The target is a clan AA aspartic protease from the Bacteroidota/Chlorobiota group, possibly one domain of a larger protein.

Target sequence: MTGHVNADGEPALPVHTVGPARTLEIEAVVDTGFNGELILPRPQIEALGLPEATVTEVTLADGRVRDVPMYDAEVEFAGSTREIFVTEAPTTPLVGTGLLWGFSLYIEFQVDGAVDVDPLPPSS

Starting binder, a 79-residue minibinder: NPYSRTVSVTVEQDGLTITARVEGDTVYLEVITEDGEVHRFRQTAPELADESAPIDVEAKGMVQRADGSLVRFKFRIKQ

Backbone model:
């Protein structure tokens, strides 16, 4: 699949996200520090009508526990359809290593530079 | 209410040890990976709000394995 480096210099990929209310093509920035699948802000979760699946607890550095809601979704990504969890956060859409797992990632860091995601060969 | 129904089950699935505890309308999950990491989830289920009905609820979540891969889990609690 092919994406691009956006005007802010961030590598972005198109993610067709399917929910009960509608389908959206979401431009999501690659974040290799995020180990989940997809982060969406609340307005897009609501627009898609995504059902809440679970809430995970995260302990912050100061010892406080923060609840992080997760939602069921279906995505078309890199030529395949997958059931995923969407994590809610007040940020722009992010693609994590969980969605990228099993793929190579190639980035040409310049505005409108290529972002290419290709399947890795099956491991033996 | 300490005298209301409470259900606890433990399931082993895909290298995970998952303990689920139903209290009231909420399922609490503790997931232990093979490398000993502990992950916690909770989910409120509308079907649990009627305490006169039998417990029949689906629990689900995901954790990252030590090799970086994700494991999604799903199982049903019936009592």
């Amino acid at each position: 699949m092919t994406g691009h480096v956006n005007a802010d210099g961030e590598p972005a990929l198109p993610v067709h996200t399917v929910g009960p209310a509608r389908t959206l093509e979401i431009e999501a920035v690659v974040d290799t520090g995020f180990n989940g699948e997809l982060i969406l802000p609340r307005p897009q979760i609501e627009a898609l009508g995504l059902p809440e699946a679970t809430v995970t607890e995260v302990t912050l550095a100061d010892g406080r526990v923060r609840d992080v809601p997760m939602y069921d979704a279906e995505v078309e990504f890199a030529g395949s359809t997958r059931e995923i969890f969407v994590t809610e956060a007040p940020t722009t859409p992010l693609v994590g290593t969980g969605l990228l797992w099993g793929f190579s990632l190639y980035i040409e860091f310049q505005v409108d530079g290529a972002v290419d995601v290709d399947p890795l060969p099956p491991s033996s | 209410n300490p005298y209301s129904r409470t259900v606890s089950v433990t399931v082993e699935q895909d290298g995970l040890t998952i303990t689920a505890r139903v209290e009231g309308d909420t399922v609490y999950l503790e997931v232990i990976t093979e490398d000993g990491e502990v992950h916690r989830f909770r989910q409120t289920a509308p079907e649990l709000a009627d305490e006169s009905a039998p417990i029949d609820v689906e629990a689900k979540g995901m954790v990252q394995r030590a090799d970086g891969s994700l494991v999604r889990f799903k199982f049903r609690i019936k009592q």

The site centres on an exposed target strand, Ala53 to Glu57, which pairs with the binder's fourth strand. Nearby lie the target's acidic Asp67 and Asp72, aromatic Phe85, and loop residues Asn35, Glu37 and Trp101. All structures and binding effects here are computed estimates that experiments would have to confirm.

## Variant 1: Q43Y

Q: Is Q43Y predicted to bind more strongly than the starting design?

A: No, much more weakly. Binder Gln43, on the fourth strand, rests against target Thr54. With the larger, aromatic tyrosine there, no reliable binding arrangement emerges, and the contacts do not reveal why.

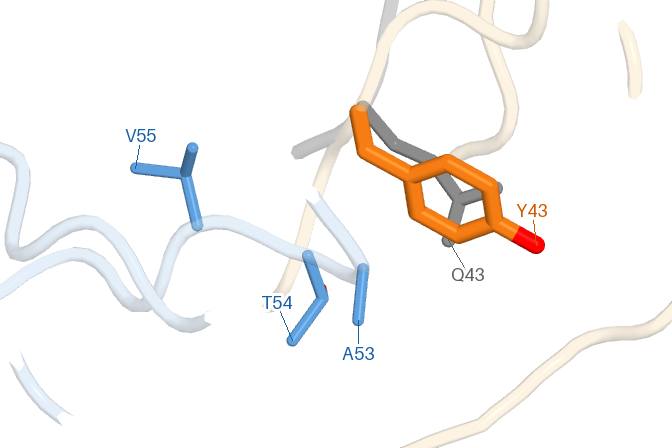
Q43Y near target Ala53, Thr54 and Val55, with the old side chain gray, the new one orange and target residues blue. Only one of the repeated predictions is pictured each time, with dashes for its possible hydrogen bonds; the text goes by what most predictions agree on, which may be fewer bonds.

## Variant 2: E58R

Q: What does E58R do to predicted binding?

A: It weakens it. Neither side chain at this fifth-strand position steadily touches the target, but the strand pairing shifts. Binder Arg40 loses its backbone hydrogen bonds to target Thr56 and Glu57, and binder Phe41 leaves Thr56. New contacts, including a backbone bond from binder Thr44 to target Val55, apparently fail to compensate.

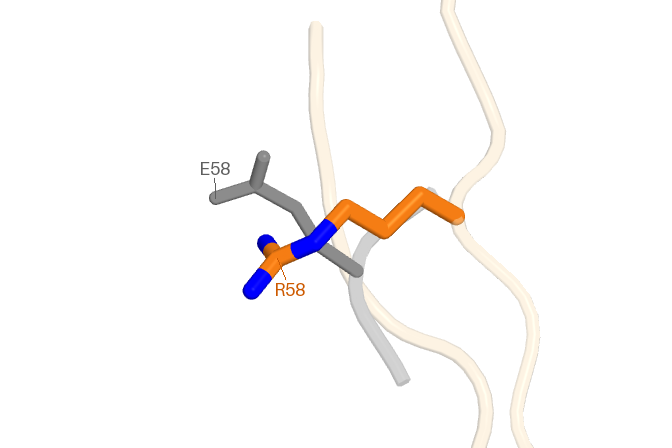
E58R, with no target residue close enough to draw.

## Variant 3: L70N

Q: How does L70N fare against the target in the model?

A: It fares better and becomes the working design. On the binder's sixth strand, Leu70 lies against target Glu37 and Gly98, whereas Asn70 hydrogen-bonds to the backbone of target Asn35. A small amide plausibly suits this polar loop better. Binder Phe41 also gains target Thr54, and binder Met62 trades target Met70 for Glu37.

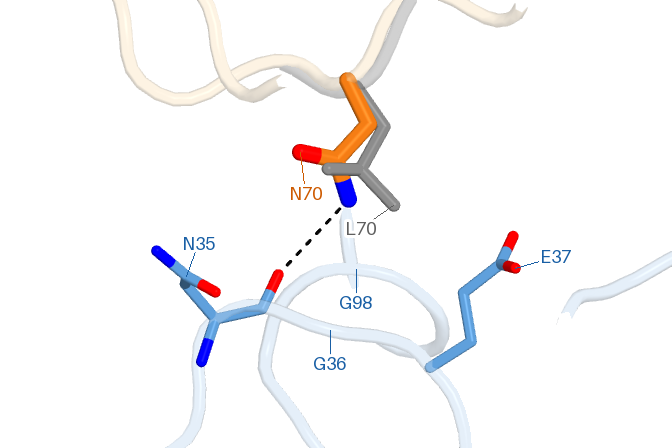
L70N beside target Asn35, Gly36, Glu37 and Gly98.

## Variant 4: R40L+F41M+Q64E+D67E

Q: True or false: R40L+F41M+Q64E+D67E is predicted to bind less tightly than the working design.

A: True, far less tightly, with no dependable placement on the target. In the working design, binder Arg40 and Phe41 hold the target's strand, binder Gln64 hydrogen-bonds to target Asn35, and binder Asp67 grazes target Trp101. Adding negative charge near an acidic surface may hurt, but no single change can be blamed.

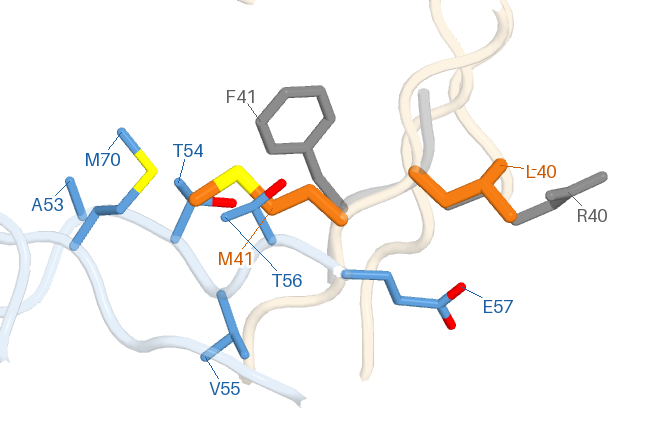
F41M and R40L overlaid on the earlier pose, with target Ala53 to Glu57 and Met70.

## Variant 5: G68A

Q: Does G68A raise, lower or preserve computed binding?

A: It lowers it sharply. Binder Gly68 begins the sixth strand and only brushes target Trp101, yet alanine leaves the complex unresolved. Glycine may allow a backbone shape or close approach that a side chain prevents.

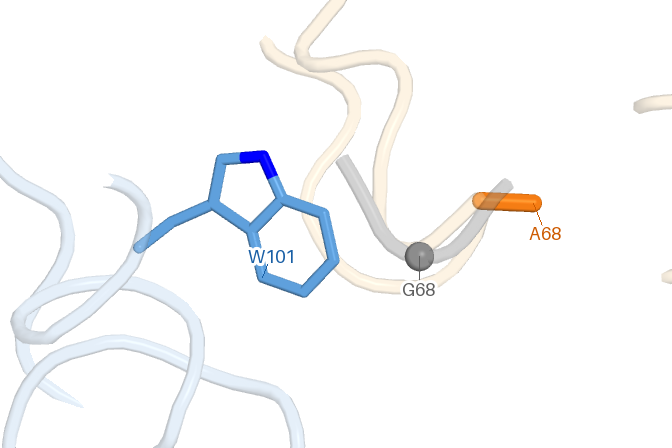
G68A overlaid on the earlier pose, beside target Trp101.

## Variant 6: F41L+R42E+K60R+N70D

Q: Is F41L+R42E+K60R+N70D a stronger predicted binder than the working design?

A: No, a far weaker one, and its position is uncertain. Binder Arg42 and Lys60 normally form salt bridges with target Asp67 and Asp72, respectively. R42E puts like charges together, and N70D adds an acid near target Glu37. Repulsion is plausible, though the other changes may contribute.

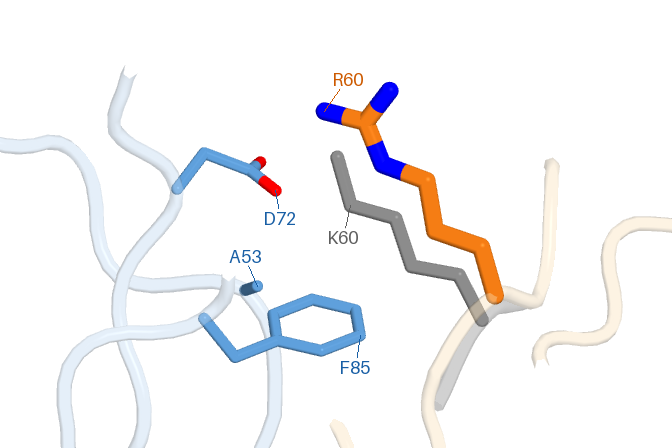
K60R overlaid on the earlier pose, with target Ala53, Asp72 and Phe85.

## Variant 7: M62Y

Q: What is M62Y expected to do to binding?

A: It weakens it greatly. Binder Met62, on the fifth strand, nestles against target Glu37 and Phe85. Tyrosine keeps both, reaches target Gly36 and hydrogen-bonds to the backbone of target Asn35, while binder Phe41 loses target Thr54. The added contacts do not explain the drop; the rigid ring may fit poorly.

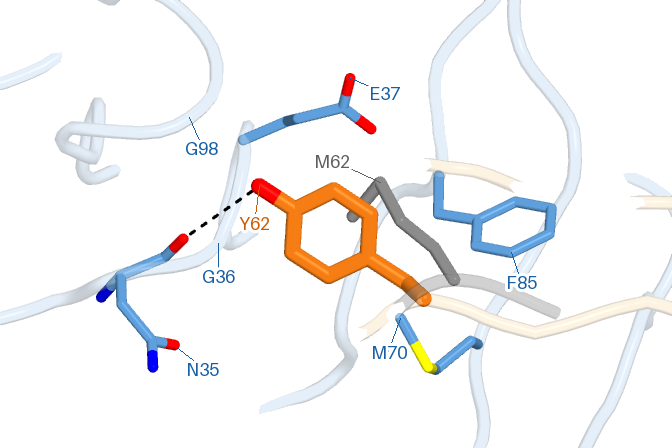
M62Y among target Asn35, Gly36, Glu37, Met70, Phe85 and Gly98.

## Variant 8: M62L

Q: How does M62L compare with the working design in the prediction?

A: About equally, and the binder keeps Met62. Leucine meets the same target residues, Glu37 and Phe85, suggesting that a medium-sized nonpolar side chain is enough.

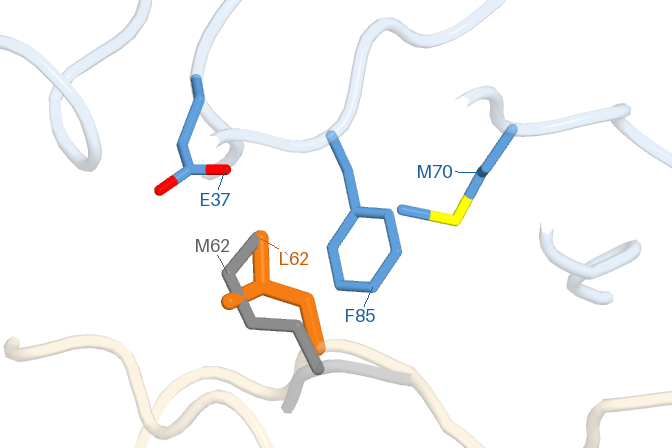
M62L with target Glu37, Met70 and Phe85.

## Variant 9: R40K+F41Q+R42V+Q64D

Q: True or false: modelled binding is looser with R40K+F41Q+R42V+Q64D.

A: True, much looser, and no convincing complex forms. The binder gives up the ring that covers target Thr54 and Thr56, the arginine that pairs with target Asp67, and the amide that bonds to target Asn35. Any of these losses could matter.

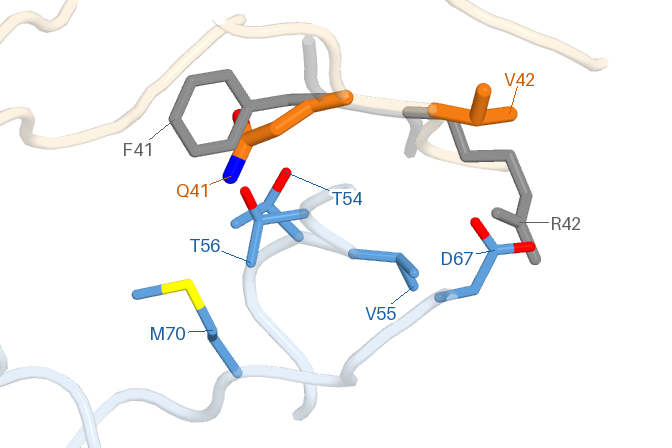
R42V and F41Q overlaid on the earlier pose, with target Thr54, Val55, Thr56, Asp67 and Met70.

## Variant 10: L29Y

Q: Does L29Y raise, lower or preserve predicted binding?

A: It raises it, and the change is carried forward. Binder Leu29, on the third strand, has no lasting target contact. Tyrosine hydrogen-bonds to target Thr54, while binder Gln43 eases away from that residue. The longer reach and hydroxyl tip probably account for the gain.

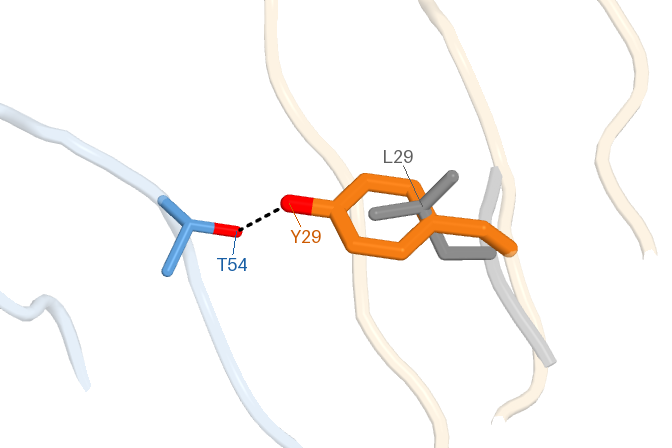
L29Y beside target Thr54.

## Variant 11: A59L

Q: Is A59L computed to bind more strongly than the working design?

A: No, about the same, so the binder keeps Ala59. Neither side chain at this fifth-strand position engages the target steadily, and the extra bulk seems to be tolerated.

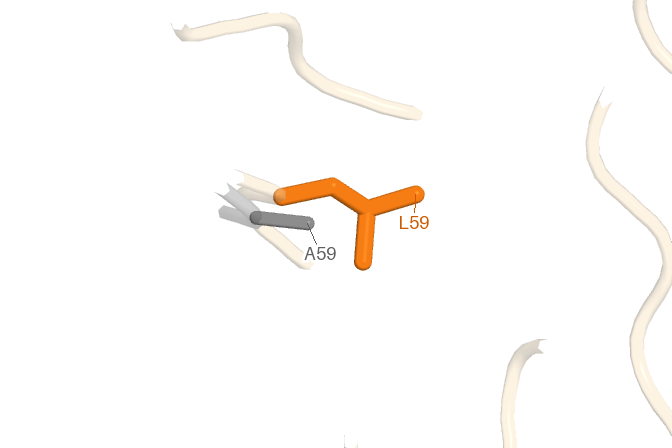
A59L, with no target residue within drawing range.

## Variant 12: R42W

Q: What does R42W do to modelled binding?

A: It weakens it severely, leaving no trustworthy pose. Binder Arg42 makes backbone hydrogen bonds with target Thr54 and Val55, lies against Val55, and forms a salt bridge with target Asp67. Tryptophan cannot supply that charge, and its bulk may also disturb the pairing.

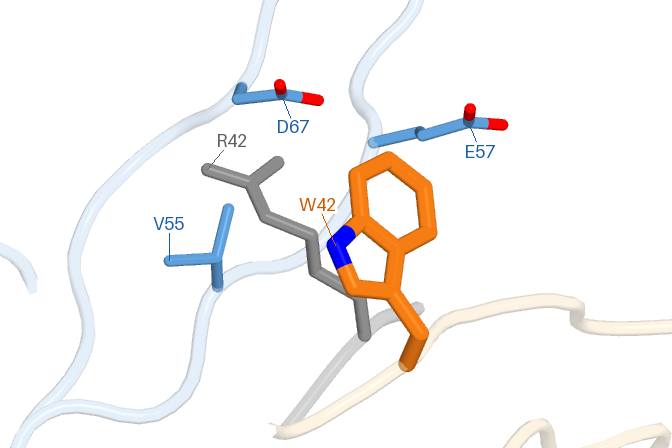
R42W near target Val55, Glu57 and Asp67.

## Variant 13: F41Y+R42A+D67S+N70Q

Q: How is F41Y+R42A+D67S+N70Q expected to fare against the target?

A: Far worse, with no clear docking position. R42A removes the charge facing target Asp67, and N70Q lengthens the side chain that bonds to target Asn35. The binder also changes beside target Thr56 and Trp101, so the lost salt bridge is only one suspect.

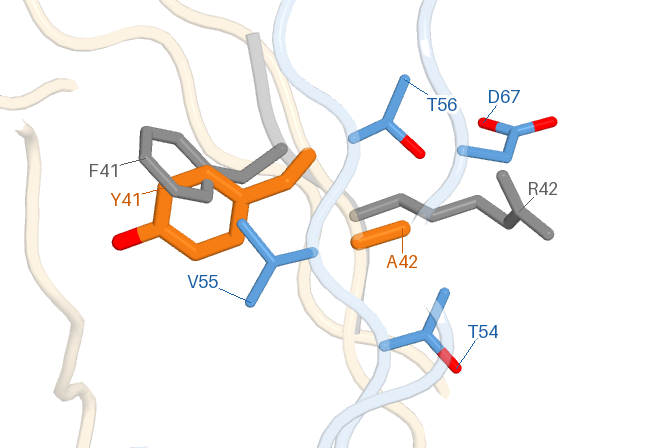
R42A and F41Y with target Thr54, Val55, Thr56 and Asp67.

## Variant 14: Q43M+M62S+D67G+N70D

Q: True or false: Q43M+M62S+D67G+N70D binds less tightly in the model.

A: True, by a wide margin, and its placement is unreliable. Binder Gln43 and Asp67 only skim the target. Likelier causes are the small serine replacing binder Met62 against target Phe85 and the new acid near target Glu37, though neither is tested alone.

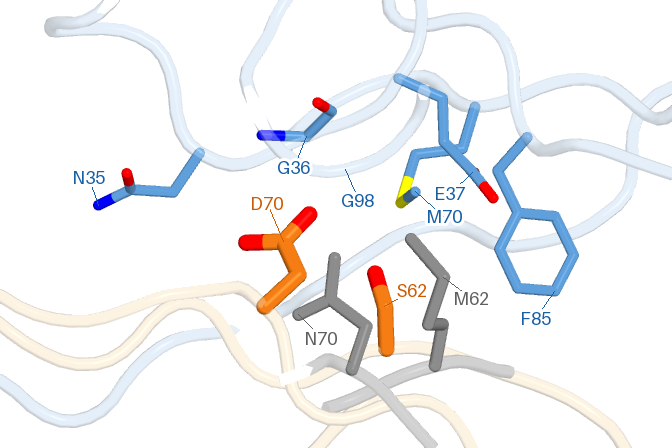
M62S and N70D among target Asn35, Gly36, Glu37, Met70, Phe85 and Gly98.

## Variant 15: F41E+R42E+K60P+G68I

Q: Does F41E+R42E+K60P+G68I raise, lower or preserve expected binding?

A: It lowers it steeply, yielding no credible complex. The binder loses the positive partners of target Asp67 and Asp72 and gains acids along its pairing strand. Proline may also disrupt the fifth strand, and isoleucine replaces the glycine beside target Trp101. These effects cannot be separated.

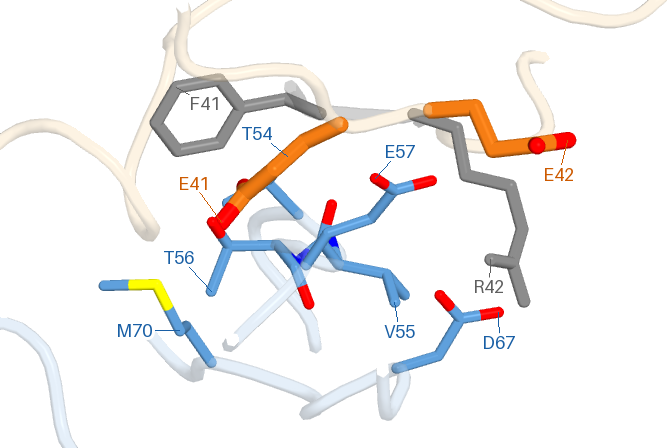
R42E and F41E overlaid on the earlier pose, with target Thr54 to Glu57, Asp67 and Met70.

## Variant 16: D35S+V38E+R40I+Q43Y

Q: Is D35S+V38E+R40I+Q43Y a stronger predicted binder than the working design?

A: Yes, and all four changes are kept. Binder Ile40 preserves arginine's backbone bonds to target Thr56 and Glu57 and still leans on Glu57, so the pairing needs no positive charge here. Binder Tyr43 lightly touches target Glu52, Ala53 and Thr54, while binder positions 35 and 38 make no steady contact. The contacts leave the gain unexplained. Q43Y, damaging alone in the starting design, is tolerated in this setting.

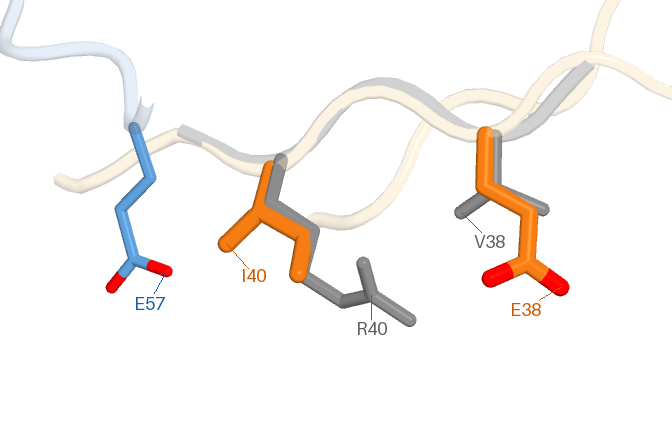
R40I and V38E with target Glu57.

## Variant 17: G61D

Q: What does G61D do to computed binding?

A: It weakens it drastically, and the model finds no secure pose. Binder Gly61, on the fifth strand, just brushes target Phe85. Aspartate probably forces bulk and charge into a tight, largely nonpolar space.

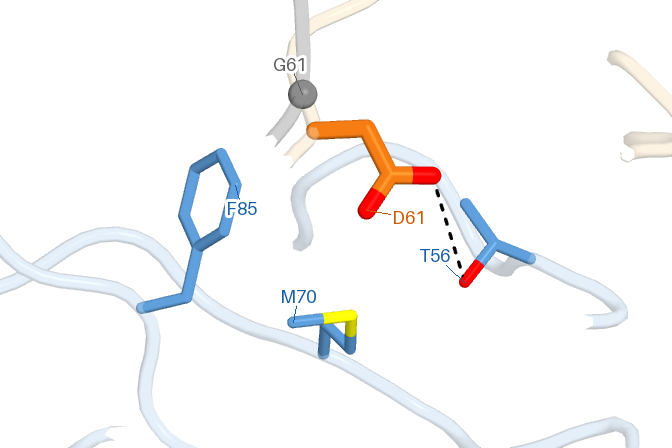
G61D near target Thr56, Met70 and Phe85.

## Variant 18: Y29V

Q: How does Y29V fare against the working design in the model?

A: Much worse, so the binder keeps Tyr29. Valine is short and nonpolar, and the hydrogen bond to target Thr54 disappears. Binder Tyr43 settles against Thr54 but apparently cannot make up for it.

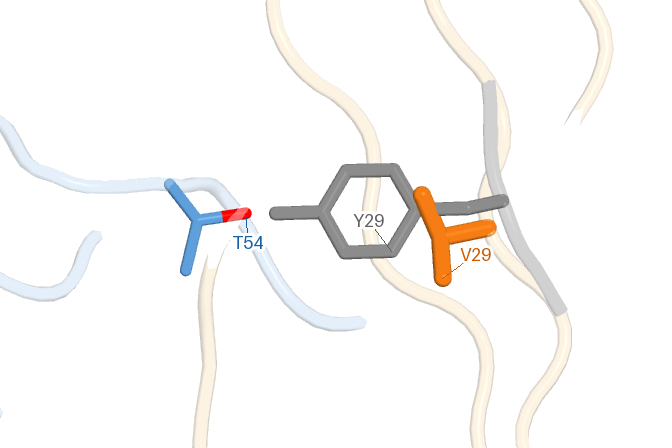
Y29V beside target Thr54.

## The resulting design

The best design is variant 16, which carries L29Y+D35S+V38E+R40I+Q43Y+L70N relative to the start. It is predicted to bind far better than the starting design, with a confidently modelled interface.

Final sequence: NPYSRTVSVTVEQDGLTITARVEGDTVYYEVITESGEEHIFRYTAPELADESAPIDVEAKGMVQRADGSNVRFKFRIKQ

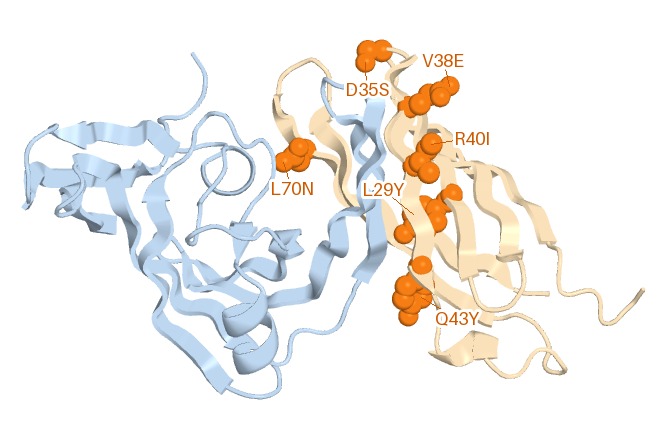
The final complex, with the target pale blue, the binder pale orange and side chains that differ from the start as orange spheres.

## What this target wants

The predictions favor backbone pairing of binder positions 40 to 42 with target Thr54 to Glu57. Position 40 can be isoleucine or arginine, Phe41 covers the target's threonines, and Tyr29 reaches in to hydrogen-bond with target Thr54.

Around that strand, they favor positive side chains facing the target's acids: binder Arg42 with Asp67, binder Lys60 with Asp72, and binder Arg72 with Glu37. Of these, only Arg42 is tested alone. Target Phe85 suits methionine or leucine at binder position 62. The target's Asn35 takes hydrogen bonds from the amides of binder Gln64 and Asn70, while binder Ser69 rests on target Trp101.

The predictions disfavor replacing binder Arg42, Gly61 or Gly68, placing tyrosine at binder position 62, or putting a short nonpolar residue at 29. New acids facing the target's acids also look risky, although that evidence comes from combined changes.